Interviewer: The target is ribosomal protein L22e from Dikarya.

Target sequence: MTSTTQKFFVDFKKPATDGVFDGPAFEKFLHDRIKVAGRAGQLGDKIKIQSEGVHKLSVSSTIPFSKRYLKYLTKKFLKKHQIRNYIRVIASSKNTYELRYFVVDEQDPEDDDDAAP

Starting minibinder sequence: PPLSPEEREEIRREIRRRAIIVLKKILRALMKKLRKKGISRRKRRALKKIIRMDIRKIRMLEAMQ

The two are predicted to dock like this:
């Protein structure tokens, strides 16, 4: 008997407050790009993307969904908007990524992803 | 209906204008970090590299306008 629901967060408060990150656009991007059974944009009841307060969103999943996949998609969004080199995706806790401006020591507690380029 | 060539060019110009604004905001934030006292030599070096990249990108986009 097992029940598995995973929930991950992306906190983009700092860049969004500075006007350099569009949270609603990011939410739509995630909806359109996350694949379920090989099909993007068809999340059904398996994956749920929600705003959590002003400058954070969550991704809940009842199917296998890795934190690393969320990091990948977040980096892809930053690259699409040409700000990837300036905004880093930092693992701030086991289930949360935080977007920060580059330059701090890039020690990432999540050992499967080193600091992105 | 498809946009005219003139309309497409105007949209591309507006996209570049918005990008320049965002990159200048990022530049200001990075310059503030560079001016803080007590930053390590390693962090200062990394910050200067990113600032140069940001300036170069701003110049490239402005040249396309």
């Amino acid at each position: 008997m097992t029940s598995t629901t995973q929930k991950f967060f992306v906190d983009f408060k700092k860049p969004a407050t500075d006007g350099v990150f569009d949270g609603p656009a990011f939410e739509k991007f995630l909806h359109d790009r996350i694949k379920v059974a090989g099909r993007a944009g068809q999340l059904g009841d398996k994956i749920k993307i929600q705003s959590e307060g002003v400058h954070k969103l969550s991704v809940s999943s009842t199917i296998p969904f890795s934190k690393r996949y969320l990091k990948y998609l977040t980096k892809k969004f930053l690259k699409k908007h040409q700000i990837r080199n300036y905004i880093r995706v930092i693992a701030s806790s086991k289930n949360t990524y935080e977007l920060r401006y580059f330059v701090v020591d890039e020690q990432d507690p999540e050992d499967d992803d080193d600091a992105a380029p | 209906p498809p946009l005219s060539p003139e309309e497409r060019e105007e949209i591309r110009r507006e996209i570049r204008r918005r990008a320049i604004i965002v990159l200048k905001k990022i530049l200001r934030a990075l310059m503030k970090k560079l001016r803080k006292k007590g930053i390590s030599r390693r962090k200062r070096r990394a910050l200067k590299k990113i600032i140069r990249m940001d300036i170069r990108k701003i110049r490239m986009l402005e040249a396309m306008q």

Every structure here, and every verdict on whether a mutation strengthens, weakens or preserves binding, is computed rather than measured.

How does the I26L/A46L variant compare with the starting binder in affinity?

Designer: Ile26, on the binder's first helix, rests against the target's Val20, Ile83 and Tyr86, while Ala46, on its second, has no steady partner. The variant is predicted to fall short, so the start remains the baseline. No reliable bound arrangement emerges. Leucine branches differently and may fit that hydrophobic patch less well, though either mutation could be responsible.

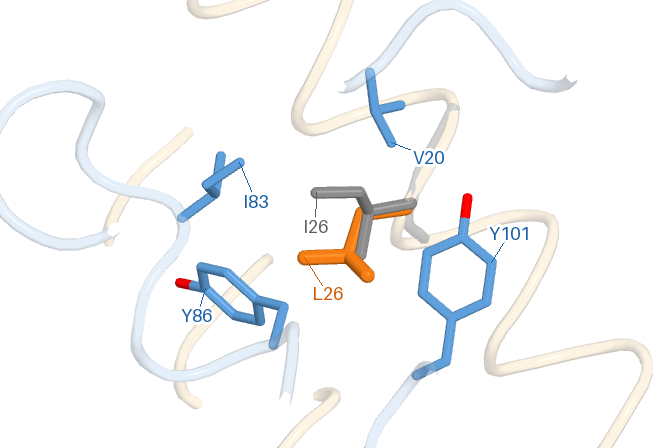
I26L is shown with target Val20, Ile83, Tyr86 and Tyr101, the old side chain in gray, the new in orange and the target's residues in blue. These views use one predicted model apiece and draw its polar contacts as dashes; a bond that most other predictions lack is treated as absent in the text.

Interviewer: Does K25H/M53K still hold onto the target as well as before?

Designer: The binder's Lys25 grazes target Asp18, Gly19 and Val20, and its Met53 lies against target Asn85. The prediction is that it holds on less well, with no dependable placement. Histidine's shorter reach or the new charge at position 53 might be the cause.

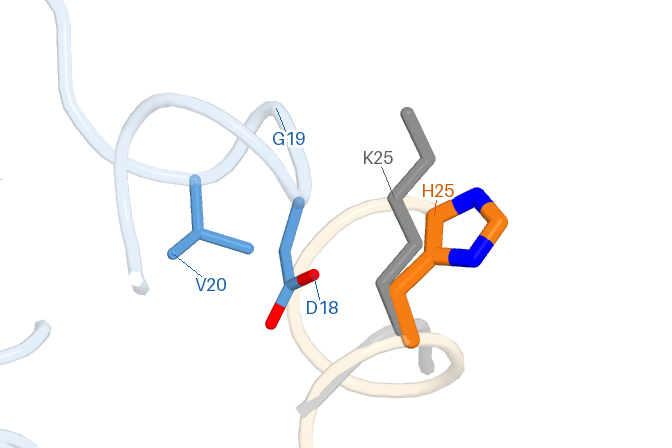
K25H is shown beside target Asp18, Gly19 and Val20.

Interviewer: What's L30M/L47Q likely to do to binding?

Designer: Leu30 on the first helix brushes target Tyr86 and Phe102, and Leu47 on the second makes no lasting contact. It likely diminishes binding, according to the prediction, and the binder's position is uncertain. Such sparse contacts explain little, though the leucines may help hold the helices together.

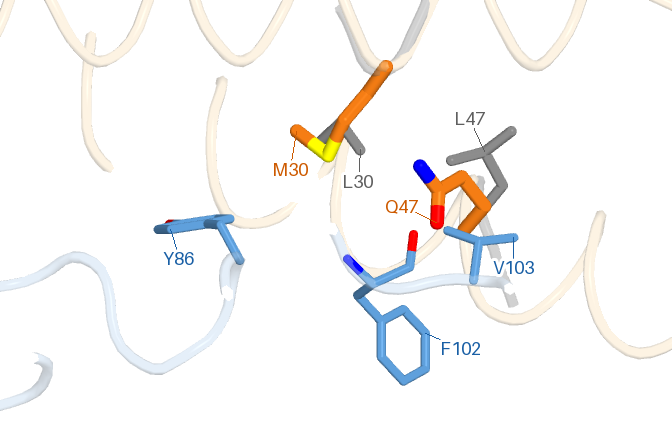
L30M/L47Q is shown with target Tyr86, Phe102 and Val103.

Interviewer: What is the expected effect of I50H?

Designer: Ile50, on the second helix, sits against target Tyr86 and Phe102. The mutation is expected to diminish binding, and it leaves no convincing model of the complex. Since it comes alone, it suggests that these two aromatic rings prefer a nonpolar neighbor to a polar imidazole.

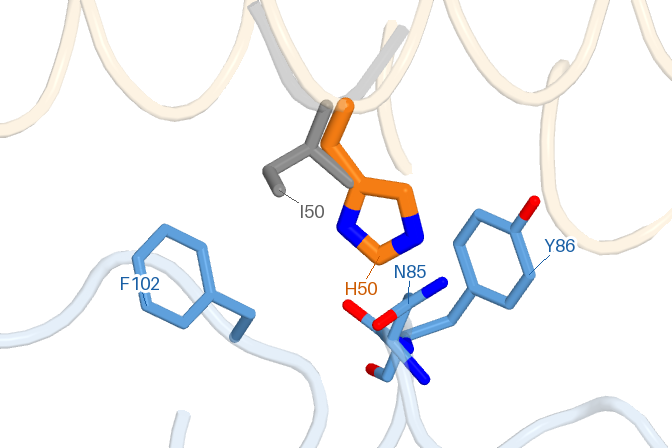
I50H is shown among target Asn85, Tyr86 and Phe102.

Interviewer: How does M53E/D54V compare with the baseline?

Designer: These second-helix neighbors meet one target loop, Met53 at its Asn85 and Asp54 at its Tyr86. Predicted affinity falls short, and the binder cannot be placed with confidence. In effect the negative charge moves back one position, perhaps to where the loop prefers methionine's nonpolar surface.

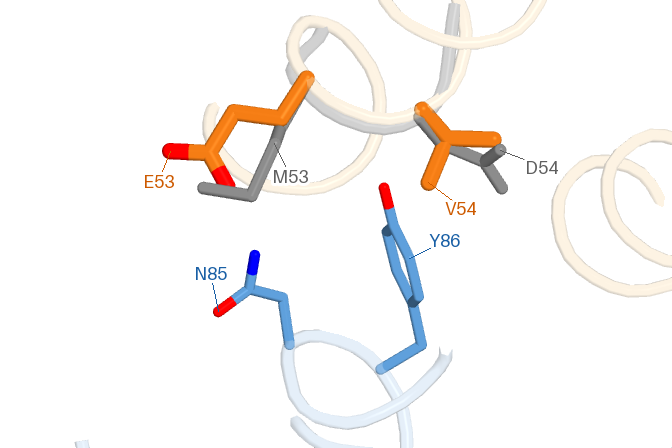
M53E/D54V is shown facing target Asn85 and Tyr86.

Interviewer: Does the binder hold on as well with A29V?

Designer: Ala29, on the first helix, touches target Tyr101. Yes, and it is predicted to hold even better, so A29V joins the baseline. Valine meets the same tyrosine, and its two extra carbons probably cover more of the ring than alanine's lone methyl can.

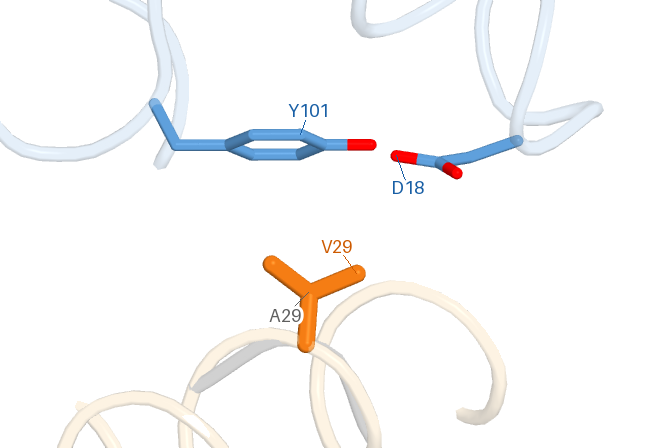
A29V is shown next to target Asp18 and Tyr101.

Interviewer: What is I26V/D54H likely to do?

Designer: Binder Ile26 nestles among target Val20, Ile83 and Tyr86, and binder Asp54 leans on that same tyrosine. The computed result is much weaker binding, with no trustworthy bound structure. Valine may leave a gap in the patch, or histidine may crowd the tyrosine; this pair cannot distinguish the two.

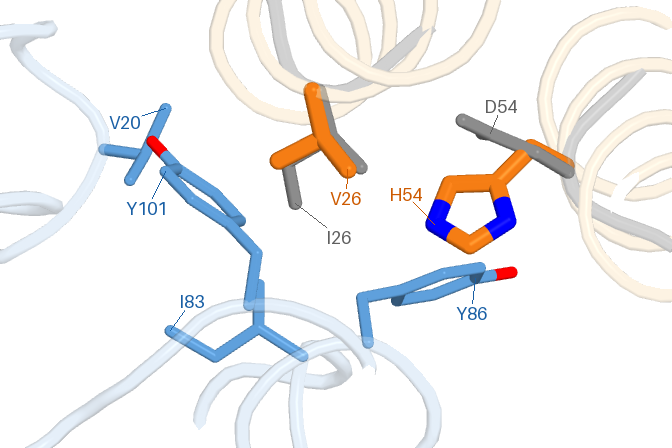
I26V/D54H is shown with target Val20, Ile83, Tyr86 and Tyr101.

Interviewer: What effect should I expect from K43R/M53N?

Designer: On the second helix, Lys43 lies against target Val104 and Asp108, and Met53 against target Asn85 and Tyr86. Binding is expected to diminish. The binder shifts, with arginine keeping only Val104 and asparagine just skimming Tyr86. Binder Ala19 gains target Gln82, while binder Leu47 loses target Phe102. Every polar replacement for Met53 so far accompanies a loss, which hints that its nonpolar chain matters, although none comes alone.

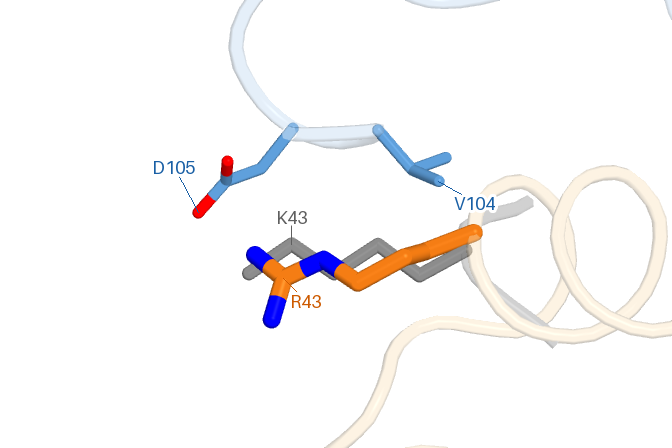
K43R is shown near target Val104 and Asp105.

Interviewer: How does L30R/S40A measure up in affinity?

Designer: The binder's Leu30 lightly touches target Tyr86 and Phe102, and Ser40, in its connecting loop, just reaches target Asp112. The variant is predicted to fall far short of the baseline, and how it would sit is unresolved. Forcing a charge in beside those aromatic residues is a plausible cost, though losing the serine could contribute.

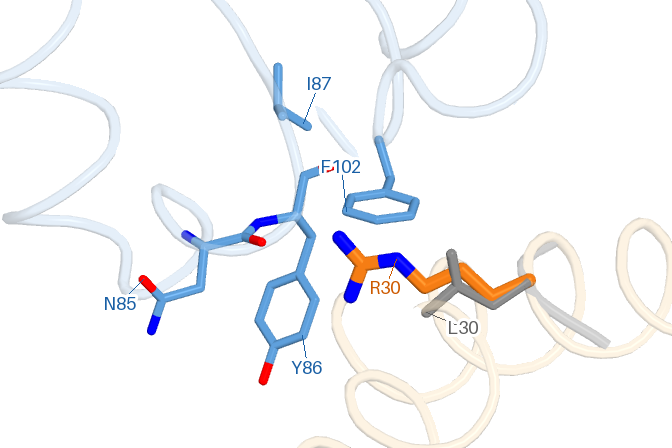
L30R is shown with target Asn85, Tyr86, Ile87 and Phe102.

Interviewer: Does S40H/L47I keep the same hold on the target?

Designer: Binder Ser40 has that marginal contact with target Asp112, and binder Leu47 rests on target Phe102. No, the modelled hold is weaker. Histidine finds no stable partner, and isoleucine meets target Val103 instead. Trading an aromatic neighbor for a smaller one may bury less surface, but the loop mutation could also matter.

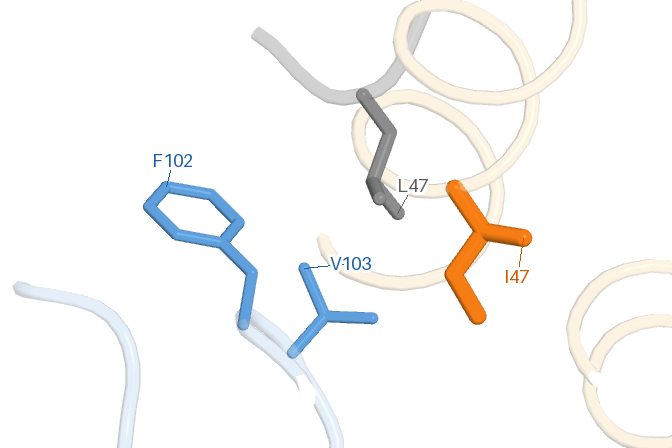
L47I is shown beside target Phe102 and Val103.

Interviewer: What's L30F/K57H likely to do to binding?

Designer: Binder Leu30 still only brushes target Tyr86 and Phe102, while Lys57 on the second helix hydrogen-bonds to target Gln82. The pair is predicted to enhance binding greatly, and both mutations enter the baseline. Phenylalanine settles against target Tyr86 and Tyr101. Histidine lies against Gln82 and hydrogen-bonds to both it and Tyr86. Elsewhere, binder Ala19 picks up Gln82 and binder Leu47 lets go of Phe102. The phenyl ring plausibly fills space between the tyrosines while histidine ties two loop residues together, but neither mutation can take the credit alone.

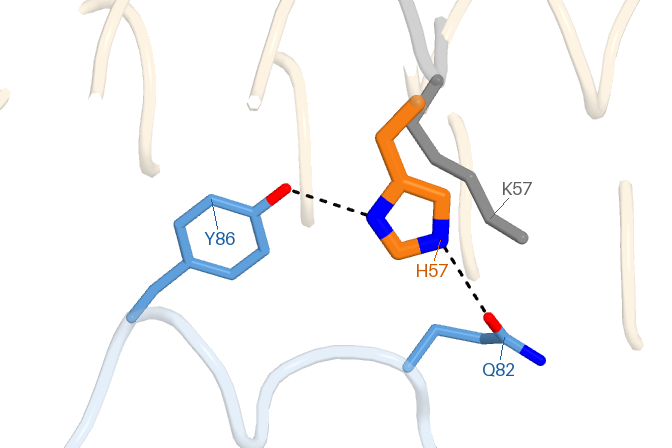
K57H is shown with target Gln82 and Tyr86.

Interviewer: Briefly, what is the expected effect of A19L/L47H?

Designer: Ala19 on the first helix contacts target Gln82, and binder Leu47 now only grazes target Val104. Essentially no effect is expected, so the baseline stays. The new leucine keeps the Gln82 contact, histidine has no consistent partner, and binder Phe30 loses target Tyr86. Both sites may be tolerant here, or opposing effects may cancel.

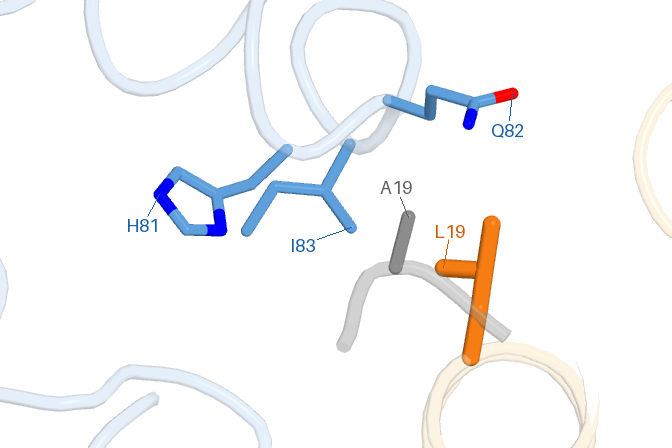
A19L is shown alongside target His81, Gln82 and Ile83.

Interviewer: How does I15E/K25R compare with the baseline?

Designer: Both sit on the first helix, where Ile15 has no regular contact and Lys25 skims target Asp18, Gly19 and Val20. The variant outperforms the baseline in predicted affinity and replaces it. Glutamate forms a salt bridge with target Lys80, while arginine lies against Gly19 and hydrogen-bonds to its backbone. Glycine leaves its backbone accessible, which probably suits a long hydrogen-bond donor. Either new interaction could account for the gain.

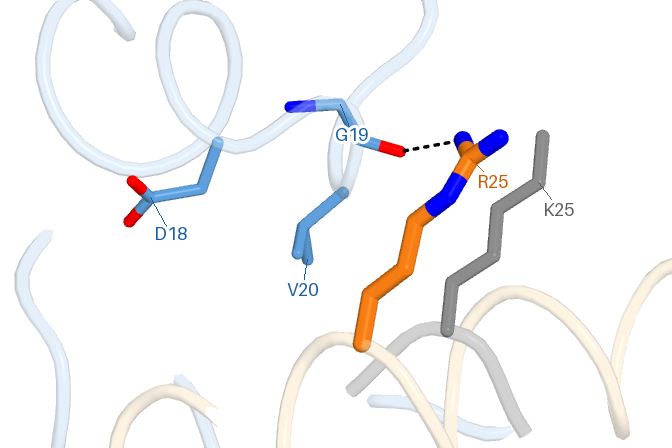
K25R is shown with target Asp18, Gly19 and Val20.

Interviewer: Does K36L hold on as well as before?

Designer: Lys36, in the binder's loop, makes only glancing contact with target Asp111. Yes, about as well in the prediction, and the mutation is not carried forward. Leucine has no steady contact, suggesting that the lysine's charge adds little at this edge.

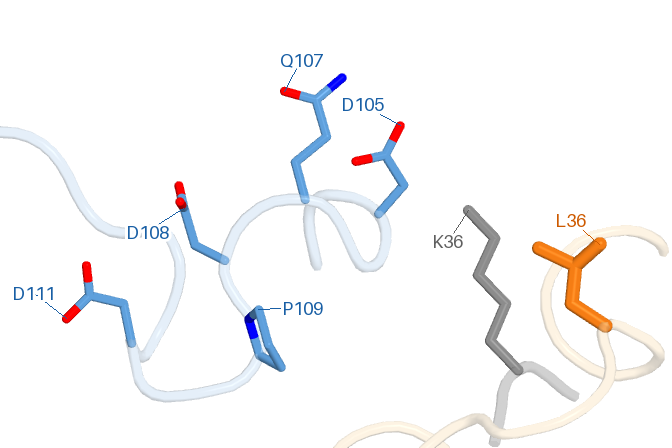
K36L is shown with target Asp105, Gln107, Asp108, Pro109 and Asp111.

Interviewer: What is R25F/R35L likely to do?

Designer: Binder Arg25 has its hydrogen bond to the backbone of target Gly19, while Arg35, later in the same helix, has no fixed target partner. Predicted binding diminishes. Phenylalanine merely brushes target Asp18, Gly19 and Val20, and leucine gains no contact. A phenyl ring cannot supply that hydrogen bond, which probably explains the loss.

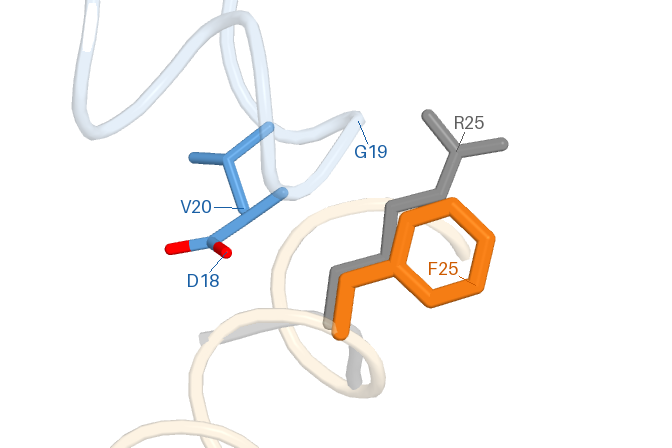
R25F is shown near target Asp18, Gly19 and Val20.

Interviewer: And the expected effect of R25F/K37R?

Designer: This replaces the same arginine facing target Gly19, along with Lys37, a binder loop residue without lasting target contact. It is expected to diminish binding. Phenylalanine again only skims the target, and the new arginine finds no steady partner. Two losses with different companion mutations point toward R25F as the cause.

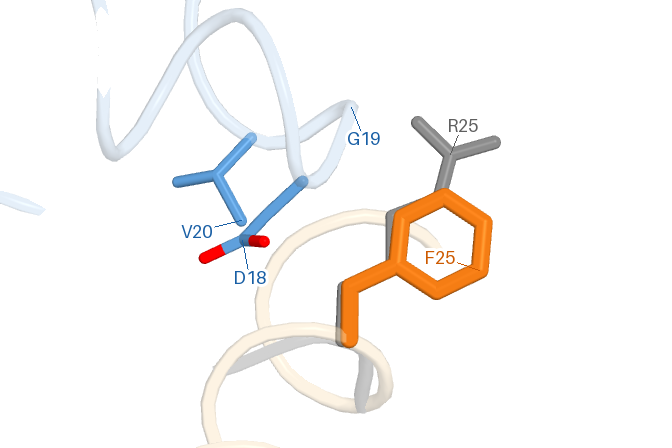
R25F is shown facing target Asp18, Gly19 and Val20.

Interviewer: Where does L23K stand against the baseline?

Designer: Leu23, on the first helix, presses against target Tyr86. The variant falls far short in computed affinity. Lysine instead lies against target Gln82 and hydrogen-bonds to its backbone, and binder Asp54 gains a hydrogen bond to Tyr86. However, the binder loses Glu15's salt bridge to target Lys80, plus Ala19's contact and His57's hydrogen bond with Gln82. Lysine seems to give up hydrophobic packing and compete for a residue that already has partners, so new hydrogen bonds need not mean a gain.

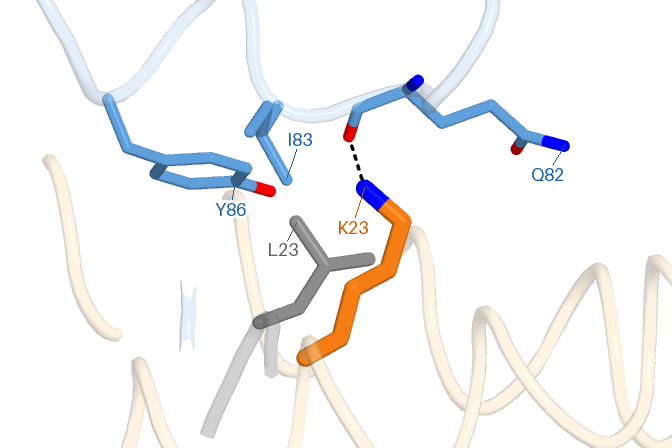
L23K is shown among target Gln82, Ile83 and Tyr86.

Interviewer: Does H57S still hold the target as well?

Designer: Binder His57 rests on target Gln82 and hydrogen-bonds to it and to target Tyr86. No, it is predicted to hold on far less well. Serine scarcely reaches Tyr86, and both hydrogen bonds disappear. Although polar, it is probably too short to span the two residues.

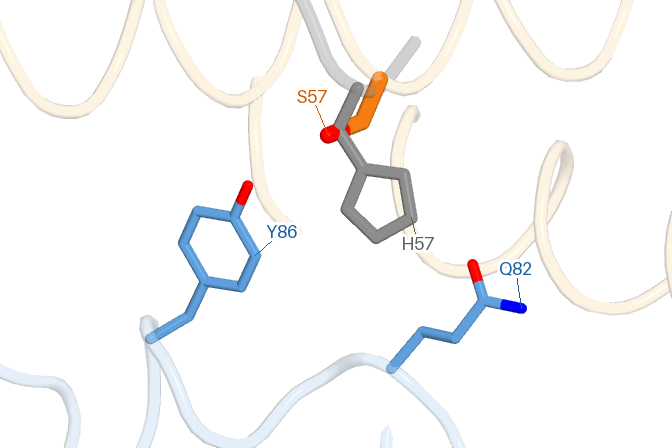
H57S is shown beside target Gln82 and Tyr86.

Interviewer: Which design ranks best overall?

Designer: The one carrying I15E/K25R/A29V/L30F/K57H. It is predicted to bind far better than the start, and its interface is modelled with confidence.

Its sequence: PPLSPEEREEIRREERRRAIIVLKRILRVFMKKLRKKGISRRKRRALKKIIRMDIRHIRMLEAMQ

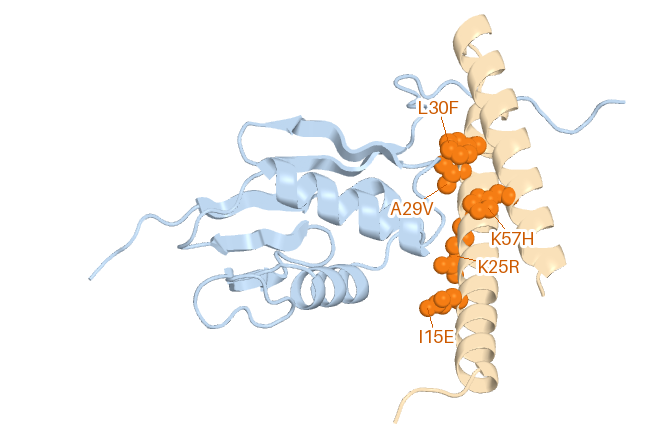
The whole final complex is shown with the target in pale blue, the binder in pale orange and the side chains that differ from the start as orange spheres.

Interviewer: What does this target want from a binder?

Designer: The predictions favor a hydrophobic center around target Tyr86, which the binder's Leu23, Ile26, Phe30, Ile50 and Met53 all contact, with its Asp54 alongside. Binder Val22 and Ile26 cover target Val20, and Ile50 also meets target Phe102. Against target Tyr101, they favor valine over alanine at binder position 29 and, on evidence from a paired mutation, an aromatic ring at 30.

Around that center, they favor polar side chains long enough to reach specific partners: histidine at 57 for target Gln82 and Tyr86, arginine at 25 for the backbone of target Gly19, and possibly glutamate at 15 for target Lys80. In the final model, binder Lys43 and Leu47 also meet target Val103, and Lys43 forms a salt bridge with target Asp105.

They argue most clearly against lysine at 23, histidine at 50, serine at 57 and phenylalanine at 25. Paired mutations also caution against reshaping Ile26, putting a charge at 30 or making 53 polar. The preferred binder keeps its center nonpolar and places its charges and hydrogen bonds around the rim.